Substitutions in a nanobody designed against a Campylobacter DUF1508 protein

The starting design is a 119-residue nanobody that meets its target, a DUF1508 domain-containing protein from Campylobacter, with all three binding loops (CDRs) and part of its framework.

Target sequence: MAEFLIKDAKDGCKFDLLYDGHVLCTSEVYTSKAACKNGIESVAKNAALNKIEDQIAGGEKLNNPKFELYTDKADKVRFRLTASNGQIIAVSKDFEAKADALKVIELIVKQAAKAKIKEA

Starting nanobody: DVQLVESGGGLVQAGGSLRLSCAASGFTIYNYSTYWGRQAPGKGREWVSGIDSIVDEIYYADSVKGRFTISRDNAKNTLYLQMNNLKPEDTALYYCARNHGENPGGAYWGQGTQVTVSS

Modelled complex:
């Protein structure tokens, strides 16, 4: 079951997207809990567009907002979600396989809009 | 007050190098995602490179990959862009940015520093 967890950060707060208690992705830092809740809404709205740019395989660039599927500096698979201006608003945990990252994207697309919001 | 002040631009011949600096004040640079963008004459803004504050992953646009290097000095609260093997198409106003923190996907922008690459 997917849920959002708002938690304290050094200069404000941020949120995790959890599935069965495991962190799947983490947001950028927001200055207040109200801004965090707006960020959750933005993540859910942008994710629902289900636009995935596969930068590992290459190919056509997609317009923002979008998911970007990429290889990190440790050669692990990750995805990140961009806002309409291209800024990164969330980044996933690392994955060994692209297929696992894609399954998580599908879960976010289907569940983020109705996920419960908890505060730590 | 959040401020971003770019410096290090100038006129350089193709094949040359420049190092841009972005001095940040009003916030701690490593707590926020920070980016370099550019705007060429008559064109829209494009992101060139960035460091996310989430997992510290670095992004480069395909057009600069292998030639530009983003870095930051947390003690100096400064973001850098090392630009090597410059091409005339790199001519642009270069600006640094930070995610806004109040509006999802919003940004604070610097005023920019001009980079001009001659043939």
């Amino acid at each position: 079951m997917a849920e959002f967890l708002i938690k304290d950060a050094k200069d404000g707060c941020k949120f995790d997207l959890l599935y069965d208690g495991h962190v799947l992705c983490t947001s950028e830092v927001y200055t207040s809990k109200a801004a965090c809740k707006n960020g959750i809404e933005s993540v859910a709205k942008n994710a629902a567009l289900n636009k995935i740019e596969d930068q590992i395989a290459g190919g056509e660039k997609l317009n923002n907002p979008k998911f970007e599927l990429y290889t990190d500096k440790a050669d692990k698979v990750r995805f990140r979600l961009t806002a309409s201006n291209g800024q990164i608003i969330a980044v996933s945990k690392d994955f060994e396989a692209k297929a696992d990252a894609l399954k998580v994207i599908e879960l976010i697309v289907k569940q983020a809009a109705k996920a419960k919001i908890k505060e730590a | 007050d959040v401020q971003l002040v770019e410096s290090g631009g100038g006129l350089v011949q193709a094949g040359g190098s420049l190092r841009l600096s972005c001095a940040a004040s009003g916030f701690t640079i490593y707590n926020y995602s920070t980016y370099w963008g550019r705007q060429a004459p008559g064109k829209g803004r494009e992101w060139v490179s960035g460091i996310d504050s989430i997992v510290d992953e670095i992004y480069y646009a395909d057009s600069v990959k292998g030639r530009f290097t983003i870095s930051r000095d947390n003690a100096k609260n400064t973001l850098y862009l090392q630009m090597n093997n410059l091409k005339p198409e790199d001519t642009a106003l270069y600006y640094c940015a930070r995610n806004h923190g109040e509006n999802p996907g919003g940004a604070y922008w610097g005023q920019g520093t001009q980079v001009t690459v001659s043939s």

CDR2 lies against the target's strands, CDR3 reaches a helix and nearby loops, and CDR1 touches target Asp11, Gln87 and Ile88. Numbering is sequential along each chain and follows no antibody scheme.

All structures and binding changes here are computed rather than measured. Each variant is compared with the baseline, the best design so far, and its substitutions are kept only if it comes out ahead.

1. Problem: What does I54L do in CDR2? Solution: The modelled interface deteriorates sharply. Binder Ile54 rests against target Thr26, Ser27, Glu28, Ala90 and Val91, whereas the leucine variant has no reliable pose. The two residues are isomers, so this patch may prefer isoleucine's branching close to the backbone.

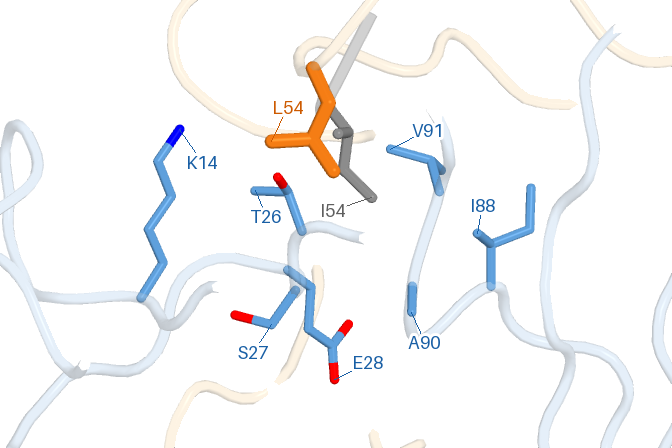
I54L, with the old side chain gray, the new one orange and target residues, including Thr26, Glu28 and Val91, blue. Only one of the repeated predictions is pictured each time, with dashes for its possible hydrogen bonds; the description keeps to bonds found in a majority of the models.

2. Problem: How does E57R+E102M fare across CDR2 and CDR3? Solution: Predicted binding is greatly reduced. Binder Glu57 contacts target Tyr70, Asp72 and the Lys73 backbone, while binder Glu102 touches target Thr31. With both negative charges gone, the nanobody cannot be placed confidently, and neither substitution can be blamed alone.

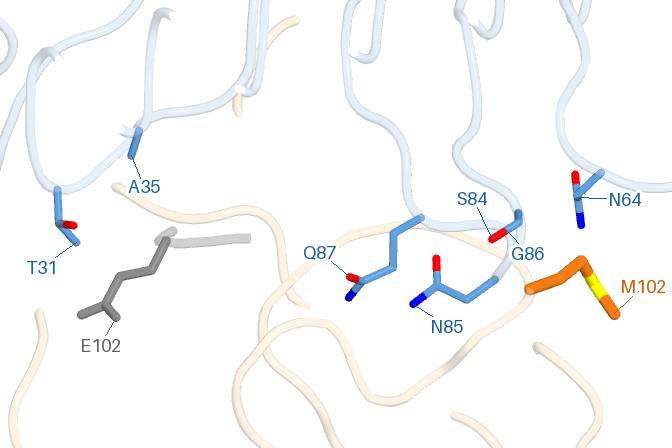
E102M, overlaid on the baseline pose, near target Thr31 and Ala35.

3. Problem: What follows from G101Y in CDR3? Solution: It comes out far behind in the prediction. Binder Gly101 hydrogen-bonds to target Thr31 through its backbone. A rigid aromatic ring may suit this loop poorly, though there is no dependable model to show it.

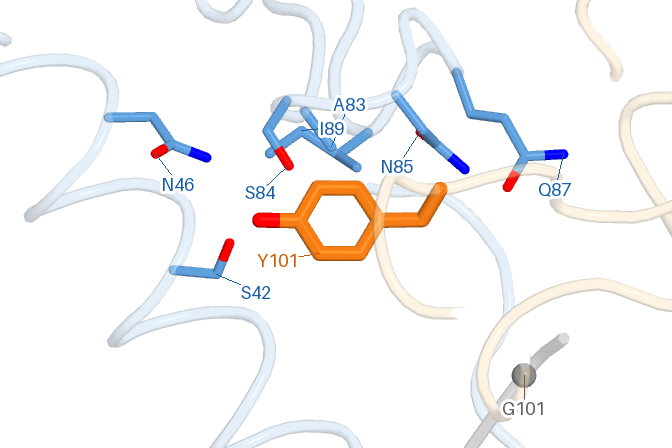
G101Y, overlaid on the baseline pose, near target Ser84, Asn85 and Gln87.

4. Problem: And N99G, also in CDR3? Solution: It is predicted to be very damaging. Binder Asn99 lies against target Glu28 and hydrogen-bonds to it. The variant's placement is uncertain, but glycine has no side chain to donate that bond, a plausible cause.

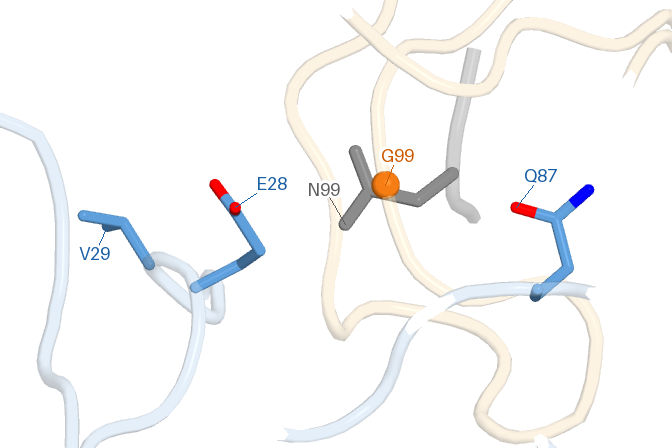
N99G beside target Glu28, Val29 and Gln87.

5. Problem: How does CDR3 respond to P104Q? Solution: The modelled interface deteriorates badly. Binder Pro104 sits on the target helix at Asn38, Gly39 and Ser42. No convincing pose emerges with flexible, polar glutamine, suggesting that proline's compact ring helps shape the loop.

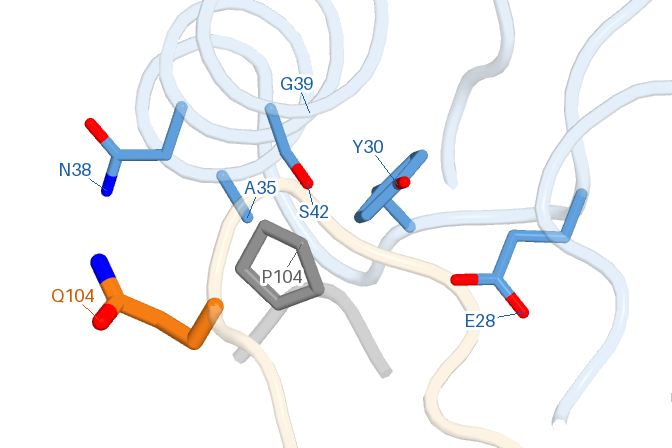
P104Q, overlaid on the baseline pose, with target Asn38, Gly39 and Ser42.

6. Problem: What is the effect of E57V in CDR2? Solution: Predicted binding is much reduced, leaving the pose unresolved. Valine removes a possible repulsion between binder Glu57 and target Asp72. However, it cannot replace the side-chain hydrogen bond to the target's Lys73 backbone, and the acidic group may be worth more than it costs.

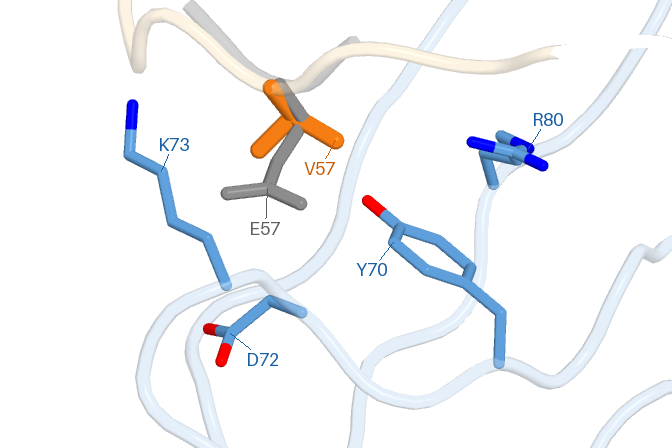
E57V, overlaid on the baseline pose, with target Tyr70, Asp72 and Lys73.

7. Problem: What happens with N31W in CDR1? Solution: This is predicted to be very harmful. Binder Asn31 hydrogen-bonds to target Asp11, while the variant yields no trustworthy contacts. Tryptophan may be too bulky and hydrophobic for this charged target loop.

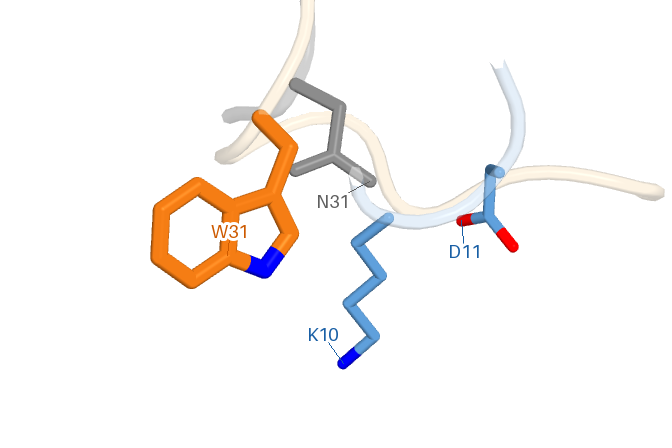
N31W next to target Lys10 and Asp11.

8. Problem: Where does R98N, at the base of CDR3, rank? Solution: Far behind in the prediction, with no settled pose. Binder Arg98 only grazes target Gln87, so the contacts do not explain the result.

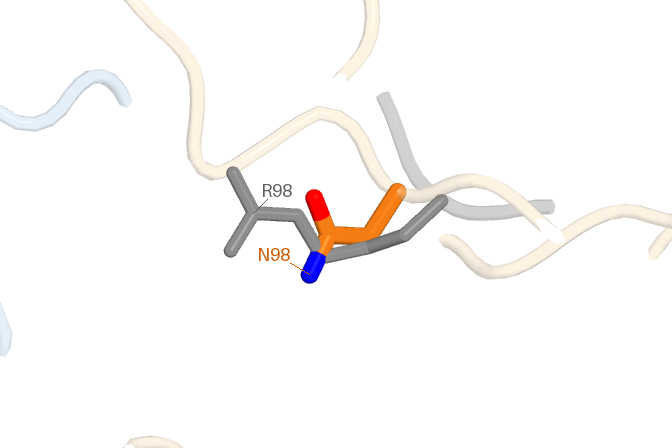
R98N, with no target residue close enough to be drawn.

9. Problem: What does E57N do in CDR2? Solution: The modelled interface deteriorates severely. Glutamate's contacts with target Tyr70, Asp72 and Lys73 give way to an uncertain arrangement. Asparagine can form hydrogen bonds yet fares poorly, like valine, which suggests that negative charge matters here.

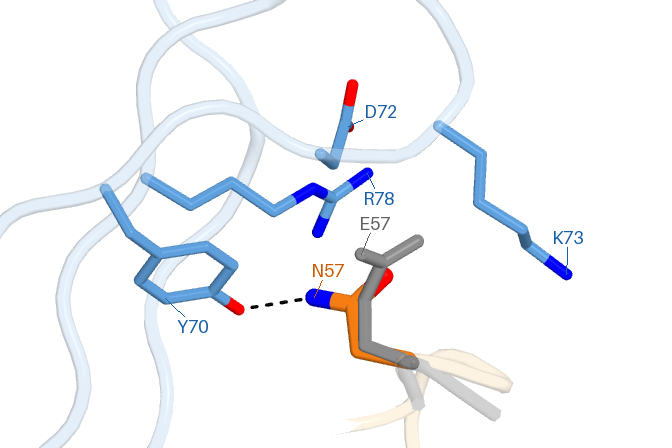
E57N among target Tyr70, Asp72, Lys73 and Arg78.

10. Problem: How does Y35S fare in CDR1? Solution: Predicted binding is sharply reduced. Binder Tyr35 leans on target Gln87 and hydrogen-bonds to the Ile88 backbone. Serine keeps a hydroxyl but is probably too short to deliver it there, although its position cannot be established.

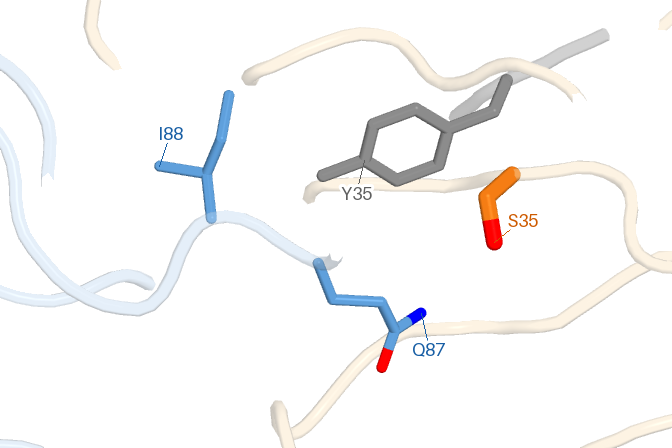
Y35S facing target Gln87 and Ile88.

11. Problem: What about Y35I? Solution: It too is predicted to be highly damaging, and no clear pose results. Isoleucine offers hydrophobic bulk but no hydroxyl for the target's Ile88 backbone. Together with serine, it suggests that the site needs both tyrosine's reach and its polar tip.

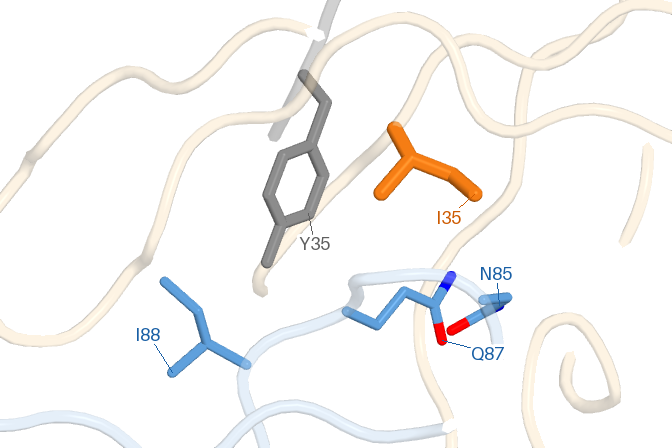
Y35I with target Asn85, Gln87 and Ile88.

12. Problem: What comes of I54P+E102D in CDR2 and CDR3? Solution: The pair finishes far behind in the prediction, without a credible pose. Proline could distort the loop where isoleucine covers the target strands, and aspartate shortens the side chain touching target Thr31. Their effects cannot be separated.

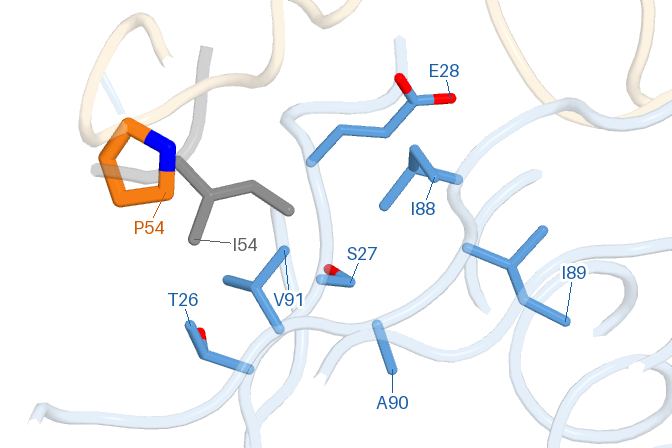
I54P against target Thr26, Ser27, Glu28, Ala90 and Val91.

13. Problem: How does CDR3 take N99D? Solution: It is predicted to be very harmful. Aspartate resembles asparagine in shape but replaces the hydrogen-bond donor facing target Glu28 with a negative charge. Repulsion is a reasonable inference, though the new contacts are unknown.

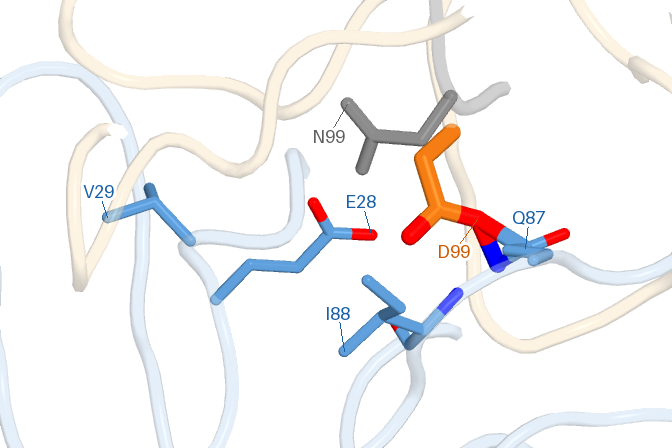
N99D near target Glu28, Val29 and Gln87.

14. Problem: What does G105N do in CDR3? Solution: The modelled interface improves, and G105N joins the baseline. Binder Gly105 offers only a backbone hydrogen bond to target Asn85. Asparagine keeps it, settles against target Ser84 and Asn85, and hydrogen-bonds to both their backbones. Its small amide seems well matched to this loop's exposed peptide groups. Elsewhere, binder Asp52 gains contact with target Ile88.

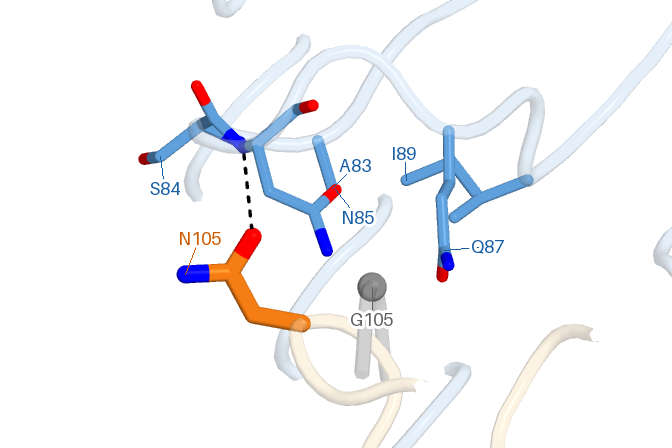
G105N beside target Ser84, Asn85 and Gln87.

15. Problem: How does Y30K+E57D fare across CDR1 and CDR2? Solution: Predicted binding is improved, and both substitutions are carried forward. Binder Tyr30 only brushes target Lys10, and Lys30 makes no lasting contact. Binder Asp57 stays against target Tyr70 and the like-charged Asp72, adds a hydrogen bond to Tyr70, and trades the Lys73 backbone bond for a salt bridge with that lysine. The binder's Val55 backbone also gains a hydrogen bond to Lys73, while binder Glu102 loses one to target Thr31. The shorter acid may position its charge better, but neither substitution is tested alone.

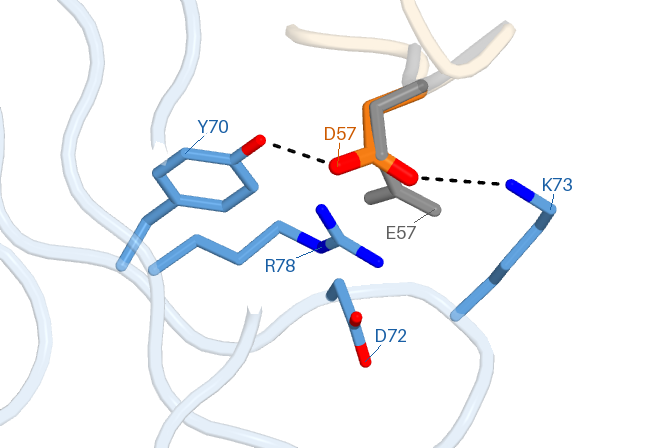
E57D among target Tyr70, Asp72, Lys73 and Arg78.

16. Problem: What follows from D52I in CDR2? Solution: Predicted binding is greatly reduced. Binder Asp52 touches target Ile88, a seemingly natural partner for isoleucine, yet the variant cannot be positioned reliably. That contact does not account for the loss.

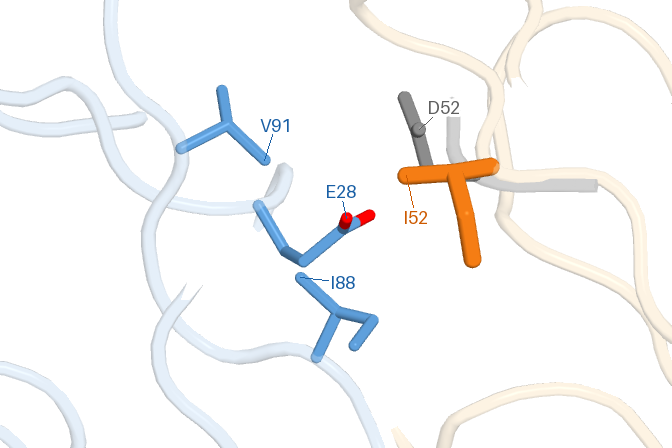
D52I near target Glu28, Ile88 and Val91.

17. Problem: What is the effect of G101R in CDR3? Solution: It is predicted to be advantageous and enters the baseline. Binder Arg101 retains glycine's backbone-to-backbone hydrogen bond with target Thr31 and adds packing against Val29. Binder Glu102 regains its bond to Thr31, although binder Asn31 loses its bond to target Asp11 and binder Asn99 its packing against target Glu28. Flexible arginine may fit where tyrosine's ring does not, but the two are tested on different baselines.

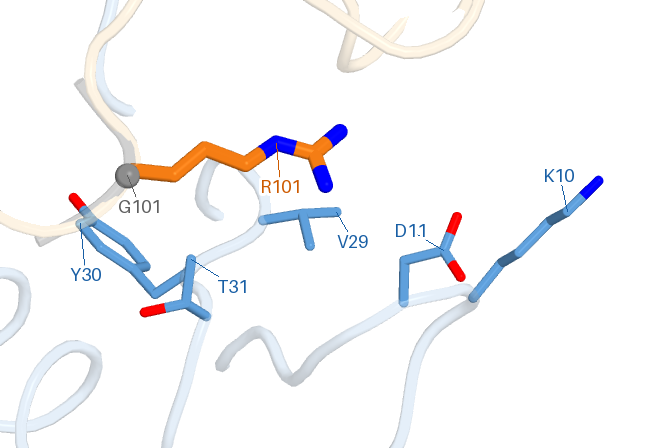
G101R with target Val29, Tyr30 and Thr31.

The best design overall is Y30K+E57D+G101R+G105N, which comes out far ahead of the start in the prediction and has a confidently modelled interface.

Final nanobody: DVQLVESGGGLVQAGGSLRLSCAASGFTIKNYSTYWGRQAPGKGREWVSGIDSIVDDIYYADSVKGRFTISRDNAKNTLYLQMNNLKPEDTALYYCARNHRENPNGAYWGQGTQVTVSS

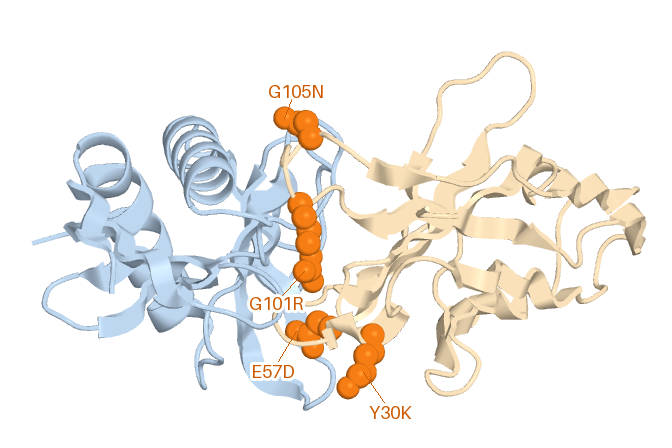
The final complex, with the target pale blue, the binder pale orange and the side chains that differ from the start as orange spheres.

So what does this target want from a binder? In CDR2, the predictions favor isoleucine at 54, covering the patch around target Thr26 and Val91, and an acid at 57. In the final model, binder Asp57 forms salt bridges with target Lys73 and Arg78, which may outweigh its proximity to Asp72. The predictions also favor keeping binder Asp52 and the long, hydroxyl-tipped Tyr35, both touching target Ile88.

In CDR3, they favor a neutral amide at 99 facing target Glu28, arginine at 101 against Val29, proline at 104 by the helix, and asparagine at 105 bonding to the Ser84 and Asn85 backbones.

The changes to avoid, by the same predictions, are removing the negative charge at 57, adding one at 99, shortening 35, reshaping 54, and placing tryptophan at 31 or tyrosine at 101. Binder Arg98 also appears worth keeping, however little it touches the target.